The nanobody covers a mostly stranded face of the target, a DUF1801 domain-containing protein from Flavobacteriales, along with neighbouring loops and the edge of a helix. The sequence shown may be one domain of the protein. Nothing here has been measured at the bench: structures, contacts and changes in affinity are all predictions. Residues are numbered sequentially along each chain.

Target sequence: MHILHELILKIMPDAQLWFLDGKNNEGKIISNPNIGYGLLNLHYTGGKTKAFYQIGMSANTGGISLYIMGIKDKAYLAQTFARQLGKANVSGYCIHFKSLKDLNMTVLEEIIRFGSGPK

Starting nanobody: QVQLVESGGGLVQAGGSLRLSCAASGSISGILAMGWYRQAPGKQRELVAAITSDGIISYADSVKGRFTISRDNAKNTVYLQMNSLKPGDTAVYYCNLMKIEGYNLADYWGQGTQVTVSS

Here is the predicted structure of the unmutated complex.
């Protein structure tokens, strides 16, 4: 968690930070708490948009999830990086892994640089 | 909660076609993307195709030109038309829905449908 946070800040030194506790307006837990980095305008159903982070990360006893929100091509992470990344589950927006020791850190850094680029 | 109902899998000879369907119901606000992943025995789950809420379509290189994803927004349903099927396409195919919940992400997965392509 700490090492990953420092890596993201190295790549995105001026990024807006988000500290999210995962609770809704009623105080009910609806998602995992996470840290967000940067800012983009996220498009979702109904033609709606929302200010959101470019990169997000969350940790629990099951591992670490890294969210790369600015990716338009949902095949890109899997096709470009998954075979080289190490022991991780890769989806269109998300990389889930148990430990940084399981990953190729050069590839992980490349993913973060890609995710921090233009929206 | 989101429920994903998959249909359309089965056994088909090489060169044949299948059409998969996945209907989403329940708490379906905030959808970012829907898509299809597949997992063959002994392999990692891989992205096959995805479509975002704003209509951006992505394919794995291995299926480009053979598979077509489409969406019926009124029914919250995605389809995967699979043409020119090869034995290497044999896998369990999973529907995926990614949505926002507050400032966090939620992934939902179907139970999977078996596609078997005989030589």
């Amino acid at each position: 968690m700490h090492i990953l946070h420092e890596l993201i800040l190295k790549i995105m030194p001026d990024a807006q930070l988000w500290f999210l506790d995962g609770k809704n307006n009623e105080g009910k837990i609806i998602s995992n708490p996470n840290i967000g980095y940067g800012l983009l305008n996220l498009h979702y159903t109904g033609g709606k948009t929302k200010a959101f982070y470019q990169i997000g990360m969350s940790a629990n006893t099951g591992g670490i999830s890294l969210y790369i929100m600015g990716i338009k091509d949902k095949a890109y992470l899997a096709q470009t990086f998954a075979r080289q990344l190490g022991k991780a589950n890769v989806s269109g927006y998300c990389i889930h892994f148990k430990s940084l020791k399981d990953l190729n850190m050069t590839v992980l850094e490349e993913i973060i640089r890609f995710g921090s680029g233009p929206k | 909660q989101v429920q994903l109902v998959e249909s359309g899998g089965g056994l088909v000879q090489a060169g044949g076609s299948l059409r998969l369907s996945c209907a989403a119901s329940g708490s379906i606000s905030g959808i970012l993307a829907m898509g299809w992943y597949r997992q063959a025995p002994g392999k990692q789950r891989e992205l096959v195709a995805a479509i975002t809420s704003d209509g951006i379509i992505s394919y794995a290189d291995s299926v480009k030109g053979r598979f077509t994803i489409s969406r019926d927004n009124a029914k919250n349903t995605v389809y995967l038309q699979m043409n020119s099927l090869k034995p290497g396409d044999t896998a369990v195919y999973y529907c995926n829905l990614m949505k926002i919940e507050g400032y966090n992400l939620a992934d939902y997965w179907g139970q999977g449908t078996q596609v078997t392509v005989s030589s």

In the starting model, the face has three kinds of ground. Target W18, L20, F52, Y67 and M69 form a greasy, aromatic patch under CDR3, where binder Y103, I100 and L105 pack. Target H43, Y44 and T45 form a strand edge that meets CDR1 and CDR2, partly through backbone hydrogen bonds from binder G30 and I31. Target K72, D73 and K74 make a charged, polar loop beneath CDR2, where binder S58 sits.

### Variant 1: I31G + G102N

I31G falls in CDR1 and G102N in CDR3. Predicted affinity increases plainly, and both edits carry forward. G31 keeps the backbone hydrogen bonds to target T45 but loses isoleucine's packing there. At 102, the glycine's backbone bond to target K50 gives way to a side-chain bond from N102 to the backbone of K23, with packing on N24 and N25. Asparagine's polar side chain probably suits this polar loop, though the pair was tested together.

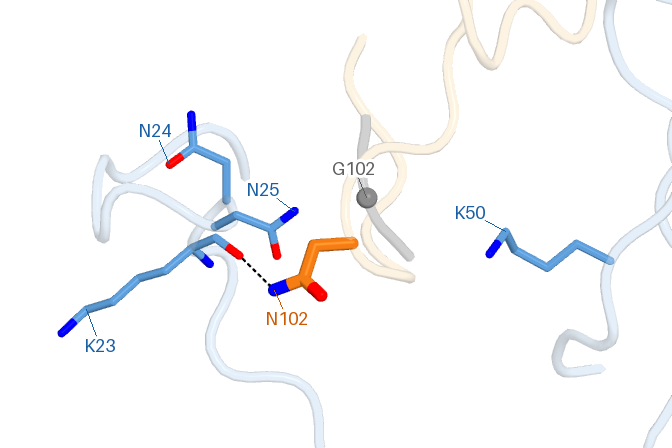
Close-up of G102N, with the old side chain gray, the new one orange and target residues K23, N24, N25 and K50 blue. Only one of the repeated predictions is pictured each time, with dashes for its possible hydrogen bonds; the discussion ignores those that don't recur across predictions.

### Variant 2: L32Y + S53L

L32Y changes CDR1 and S53L changes CDR2. The modelled interface deteriorates severely, so the parent sequence stands. L32 packs on target L42 and Y44; Y32 turns to M69, K74 and the backbone of G70 and I71. S53 hydrogen-bonds to the backbone of H43 and Y44, whereas L53 has only marginal contact with T45. Leucine cannot replace serine's polar bonds, a likely part of the cost, but the edits are not separated.

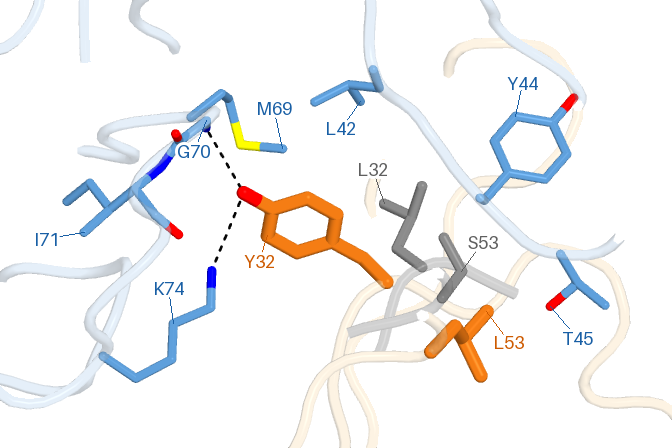
Close-up of L32Y and S53L near target residues L42, Y44, T45, M69, G70, I71 and K74.

### Variant 3: G31N + Y59R + I100P

These edits fall in CDR1, CDR2 and CDR3. Predicted affinity decreases sharply, and none is kept. In the parent sequence, G31 bonds to target T45 through its backbone, Y59 does the same to Q79, and I100 packs on K50 and F52. The variant yields no trustworthy placement, so its new contacts cannot be read. Proline's rigid ring may disturb the CDR3 loop, but any of the three could be responsible.

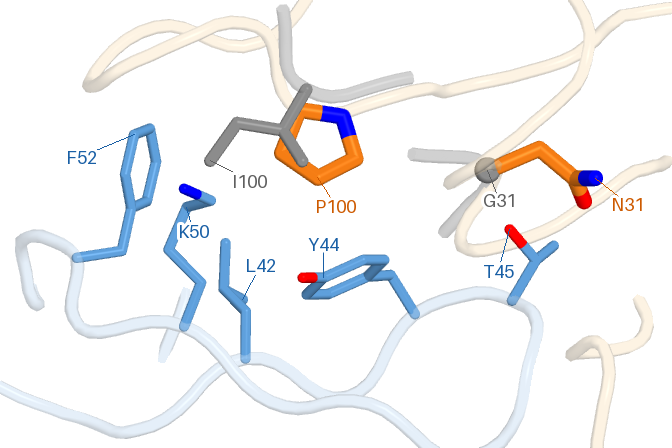
Close-up of I100P and G31N, with the variant laid onto the earlier design's pose, near target residues L42, Y44, T45, K50 and F52.

### Variant 4: S53L + D54F

Two neighbouring CDR2 residues become large and hydrophobic. The modelled interface again deteriorates severely, and the parent sequence is unchanged. S53 bonds to the backbone of target H43 and Y44 and packs on Y44, while D54 only grazes H43. The model cannot place the replacements reliably. Losing two polar side chains beside a polar strand edge is a plausible reason, shared between the edits.

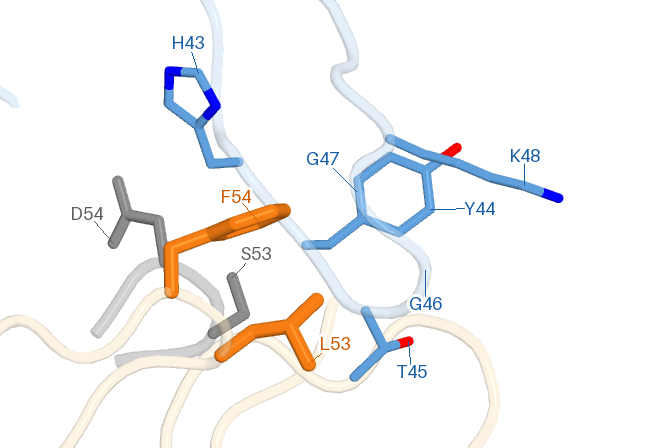
Close-up of S53L and D54F, with the variant laid onto the earlier design's pose, near target residues H43, Y44, T45, G46, G47 and K48.

### Variant 5: S53G + E101L

S53G trims CDR2 and E101L removes a charge from CDR3. Predicted affinity decreases, less drastically than in the previous variant, and neither edit is kept. G53 loses the bonds to the backbone of target H43 and Y44 and has only slight contact with T45. L101 still packs on I30, as E101 does. Elsewhere, Y103 no longer packs on W18. Glycine has no side chain to fill serine's place, which may account for some of the loss.

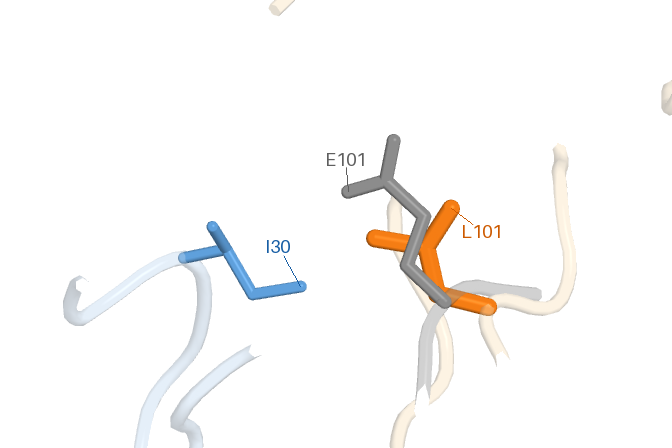
Close-up of E101L beside target residue I30.

### Variant 6: S58Q + N102K + N104Y

One CDR2 edit joins two in CDR3. The modelled interface deteriorates severely, and the parent sequence stays. S58 bonds to target D73 and to the backbone of K74; N102 and N104 both bond to the loop backbone around G22 and K23. No dependable pose emerges for the replacements. K102 would bring positive charge close to target K23, a possible source of repulsion, but the three edits cannot be told apart.

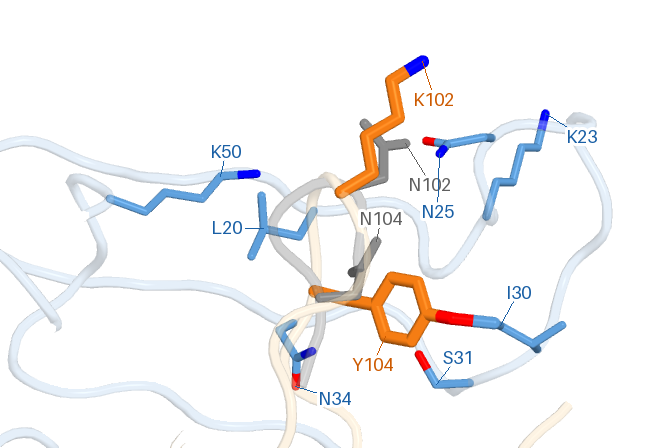
Close-up of N104Y and N102K near target residues L20, K23, N25, I30, S31, N34 and K50.

### Variant 7: Y103H

This single edit swaps one aromatic CDR3 residue for a smaller, more polar one. Predicted affinity holds about level, and the parent sequence keeps its tyrosine. Y103 packs on target W18 and K50; H103 retains only K50. The lost W18 contact therefore carries little visible penalty, perhaps because histidine still offers an aromatic ring.

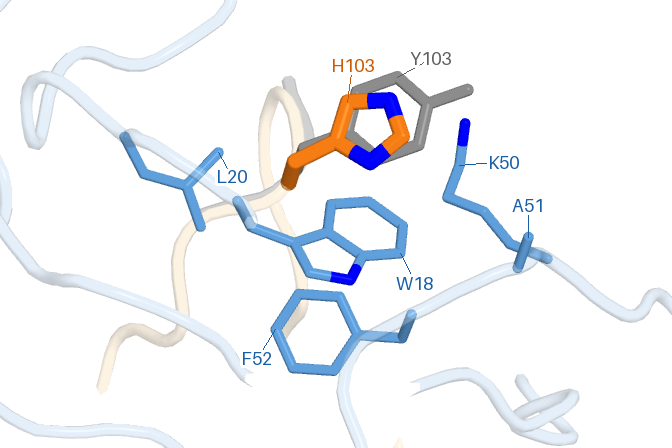
Close-up of Y103H near target residues W18, L20, K50, A51 and F52.

### Variant 8: D54V + N104M

D54V lies in CDR2 and N104M in CDR3; each replaces a polar side chain with a hydrophobic one. Predicted affinity decreases sharply, and both are dropped. D54 has little contact to lose, but N104 bonds to the backbone of target G22 and K23 and packs on G22 and I30. The new pose is unreliable. Methionine is a poor substitute for asparagine's hydrogen bonding, which may contribute, though D54V is not excluded.

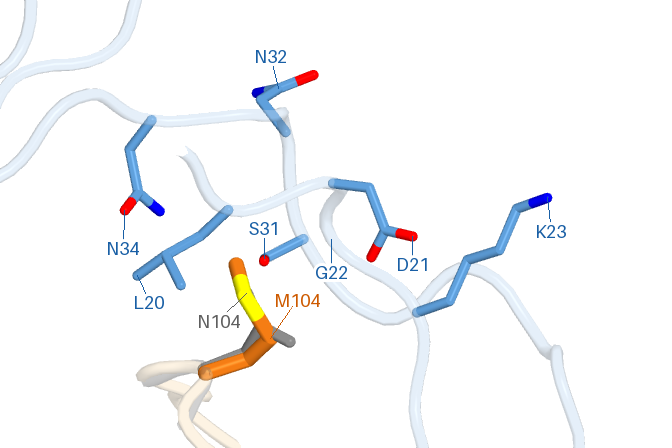
Close-up of N104M near target residues L20, D21, G22, K23, S31, N32 and N34.

### Variant 9: G31Q + S53K + I100T

All three CDRs change, each toward a more polar side chain. The modelled interface deteriorates severely, and the parent sequence remains. At stake are G31's backbone bonds to target T45, S53's bonds to the backbone of H43 and Y44, and I100's packing on K50 and F52. The variant cannot be placed with confidence. Threonine is less hydrophobic than isoleucine, a likely handicap beside F52, but the blame stays shared.

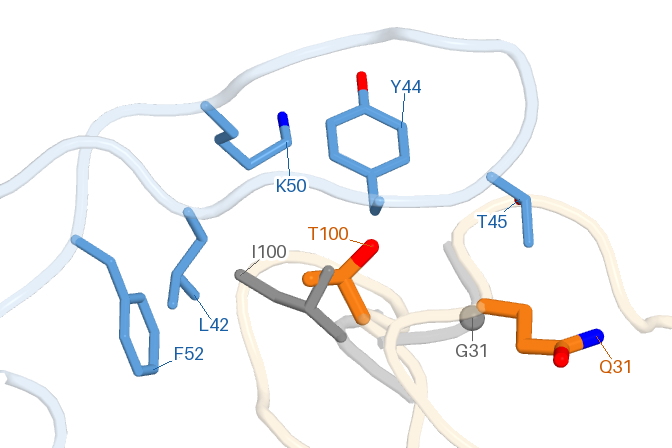
Close-up of I100T and G31Q, with the variant laid onto the earlier design's pose, near target residues L42, Y44, T45, K50 and F52.

### Variant 10: A106L

A single CDR3 alanine becomes leucine. Predicted affinity increases plainly, and L106 joins the parent sequence. Both residues pack on target I30, but leucine brings a larger hydrophobic surface, the probable source of the gain. Nearby, N104 exchanges its bond to the backbone of G22 for contact with S31, including a hydrogen bond, and Y103 adds packing on L20.

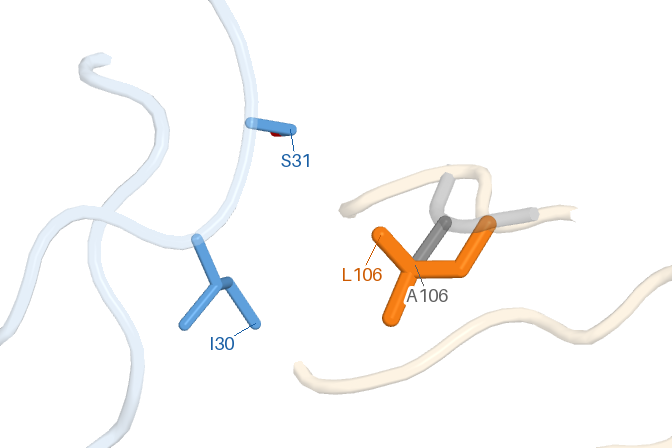
Close-up of A106L near target residues I30 and S31.

### Variant 11: G30Q + E101A + L105Y

G30Q alters CDR1; the other two edits alter CDR3. The modelled interface deteriorates severely, and nothing is carried forward. G30 gives a backbone bond to target T45, E101 makes only light contact with I30, and L105 packs on F52, Y67 and M69. With no credible pose for the variant, the contacts do not show which edit hurts. Tyrosine's added bulk and polarity may suit L105's greasy site poorly.

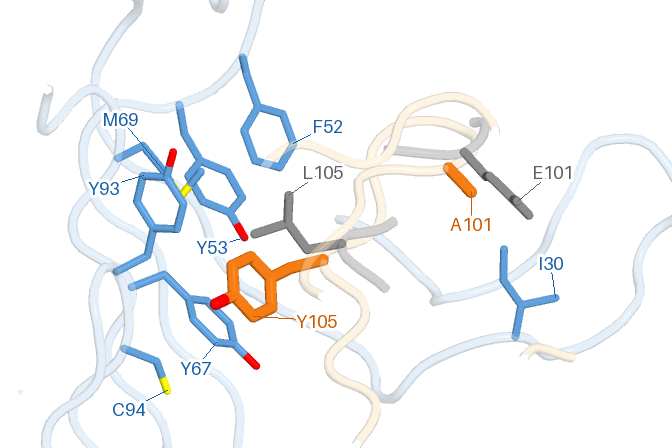
Close-up of L105Y and E101A near target residues I30, F52, Y53, Y67, M69, Y93 and C94.

### Variant 12: G31I + A33E + I56G

Two edits fall in CDR1 and one in CDR2; G31I restores the starting residue. Predicted affinity increases plainly, and all three enter the parent sequence. I31 keeps the backbone bonds to target T45 and regains packing on it. E33 packs on K74 and forms a salt bridge with it, where A33 had no steady contact. G56 gives up I56's packing on K72. Opposite charges at E33 and K74 offer a sensible partial reason, but the gain belongs to the set.

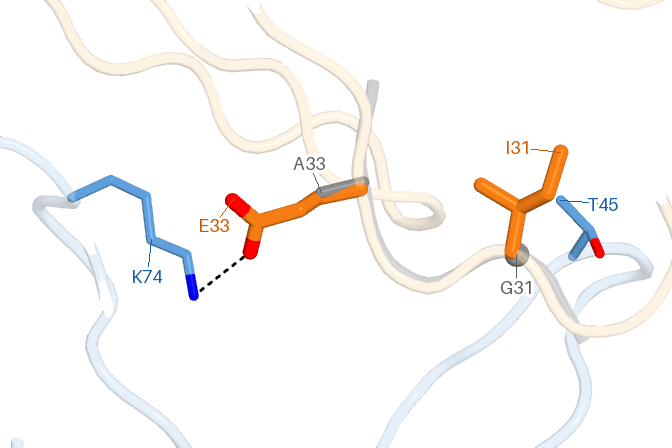
Close-up of G31I and A33E near target residues T45 and K74.

### Variant 13: S53A + D107G

S53A is in CDR2 and D107G in CDR3. Predicted affinity stays about the same, and the parent sequence keeps S53 and D107. A53 loses serine's bonds to the backbone of target H43 and Y44 but still packs on Y44 and T45. G107 loses the bond from D107 to Y93. Alanine's small size probably preserves the fit, though offsetting effects between the edits remain possible.

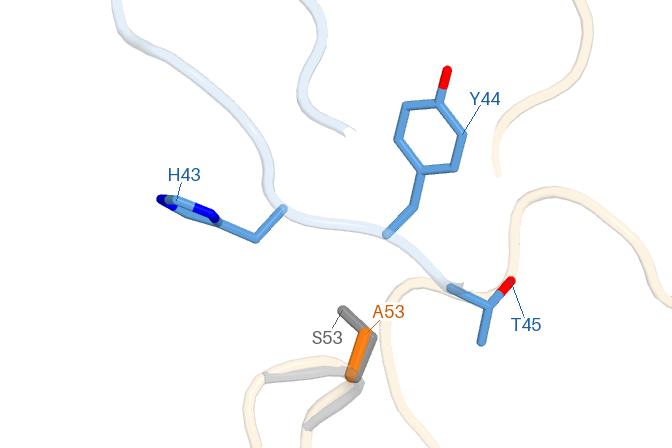
Close-up of S53A near target residues H43, Y44 and T45.

### Variant 14: I31F + L106M

One CDR1 residue and one CDR3 residue change, both remaining hydrophobic. The modelled interface deteriorates severely, and both edits are dropped. I31's backbone bonds to target T45 and its packing there disappear; F31 only brushes Y44. G30 and S53 also lose bonds to this strand. M106 still packs on I30 and adds S31. Phenylalanine's bulk may disturb the CDR1 contact, but the pair leaves that unproven.

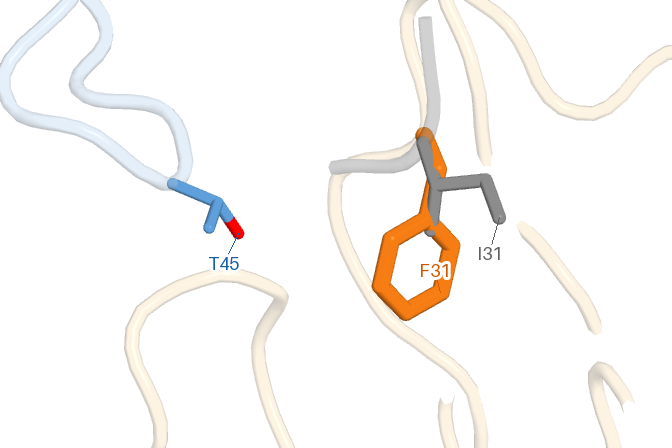
Close-up of I31F near target residue T45.

### Variant 15: G30W + Y103V

G30W enlarges CDR1, while Y103V removes an aromatic ring from CDR3. Predicted affinity decreases sharply, and the parent sequence stands. W30 packs on target Y44 and K50, yet I31 loses its T45 contacts. V103 keeps only L20 from the earlier set of W18, L20, K50 and F52. Valine is smaller and not aromatic, a likely weakness here, though G30W may share the cost.

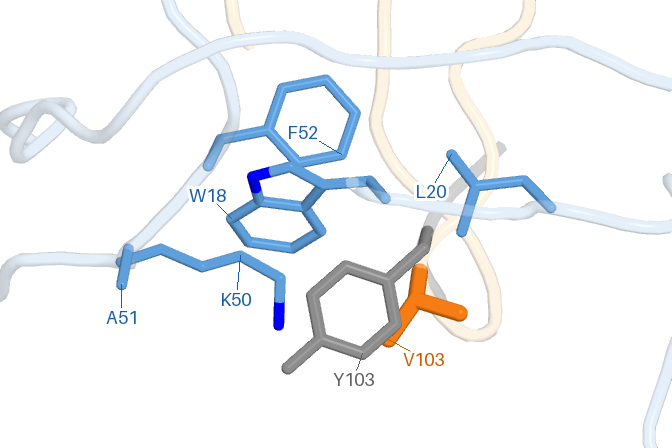
Close-up of Y103V near target residues W18, L20, K50, A51 and F52.

### Variant 16: S58N

This lone CDR2 edit exchanges one polar side chain for a larger one. The modelled interface deteriorates severely, and S58 stays. Serine bonds to the backbone of target K72 and K74 and packs on D73 and K74. N58 has no reliable pose, so the contacts cannot explain the fall. Since polarity is retained, the extra size is a reasonable suspect.

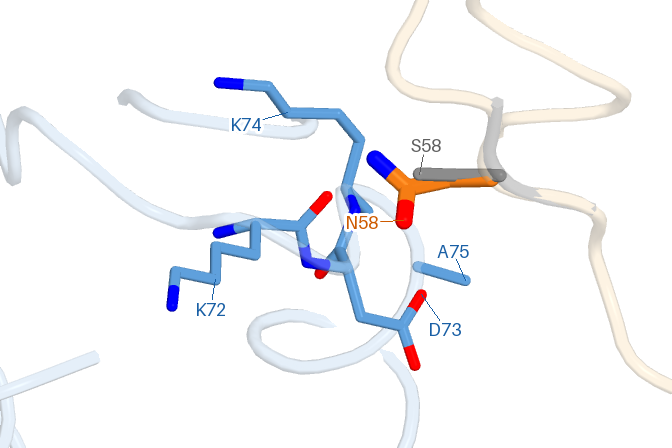
Close-up of S58N, with the variant laid onto the earlier design's pose, near target residues K72, D73, K74 and A75.

### Variant 17: N104Y

Here N104Y is tested alone in CDR3. Predicted affinity decreases sharply, so N104 remains. The local contacts do not explain this: Y104 still packs on target G22, I30 and S31, adds L20, and bonds to the backbone of D21, G22 and K23. Elsewhere, S53 loses its bond to the backbone of Y44 and N102 its bond to that of K23. Tyrosine's bulk may come at a cost that the contacts don't reveal.

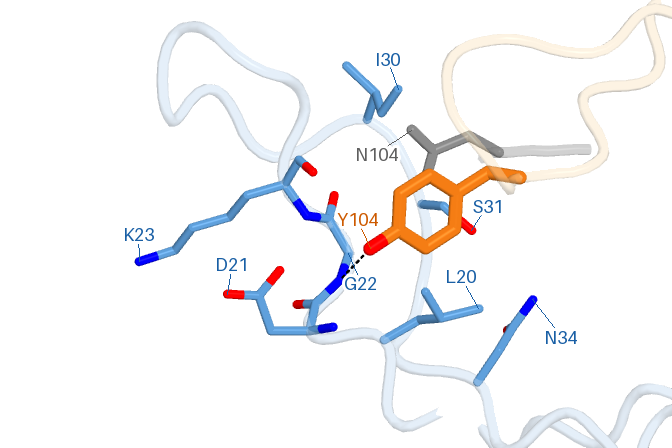
Close-up of N104Y near target residues L20, D21, G22, K23, I30, S31 and N34.

### Variant 18: I100L + L105W

Both edits swap hydrophobic CDR3 residues for other hydrophobic ones. The modelled interface deteriorates severely, and neither is kept. I100 packs on target Y44, K50 and F52; L100 keeps only K50. W105 retains F52 and Y67, loses M69, and gains Y93 plus a bond to Y53. Hydrophobicity alone is evidently not enough, and side-chain shape may matter, but the edits are not separated.

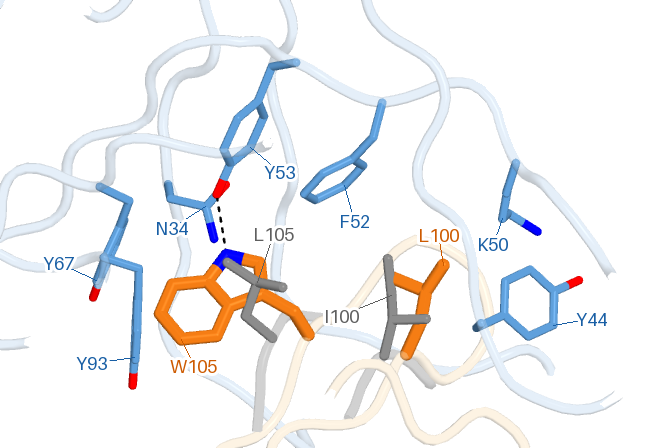
Close-up of L105W and I100L near target residues N34, Y44, K50, F52, Y53, Y67 and Y93.

### The overall best

The best sequence is the parent left by variant 12. It differs from the start by A33E, I56G, G102N and A106L, with I31 restored, and its predicted affinity is far higher.

Final nanobody: QVQLVESGGGLVQAGGSLRLSCAASGSISGILEMGWYRQAPGKQRELVAAITSDGGISYADSVKGRFTISRDNAKNTVYLQMNSLKPGDTAVYYCNLMKIENYNLLDYWGQGTQVTVSS

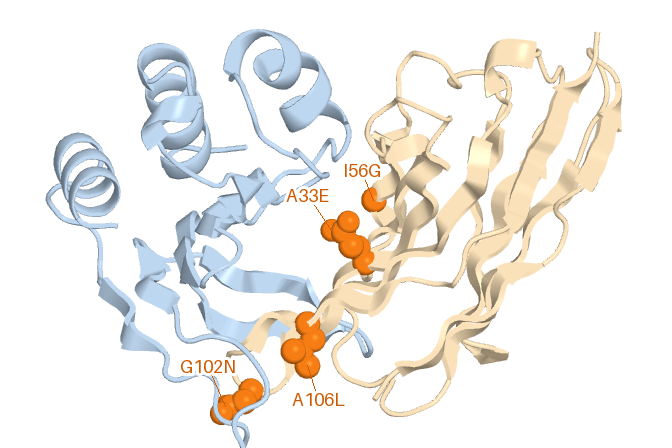
The whole final complex, with the target pale blue, the binder pale orange and the side chains that differ from the start shown as orange spheres.

### What this target wants from a binder

The predictions favor a hydrophobic CDR3 core. Binder I100 and L105 serve the patch around target F52, Y67 and M69, and every replacement tried at either position accompanies a sharp loss, always alongside other edits. Position 103 seems to want an aromatic ring: histidine alone holds level, while valine fails in company. Leucine at 106 is favored beside target I30.

Around target K23 and S31, asparagine is favored at 104. Tyrosine alone is costly there, and methionine fails alongside another edit. N102 suits the same loop, although its gain arrived with I31G.

Beneath CDR2, S58 should stay small and polar; even asparagine is costly. Position 53 favors a small side chain: alanine holds level with D107G, while glycine, leucine and lysine accompany losses. In CDR1, the backbone bonds to target T45 are worth protecting. Isoleucine or glycine at 31 keeps them, and bulkier or more polar choices are risky. E33 offers a charge match for target K74, but its separate worth remains untested.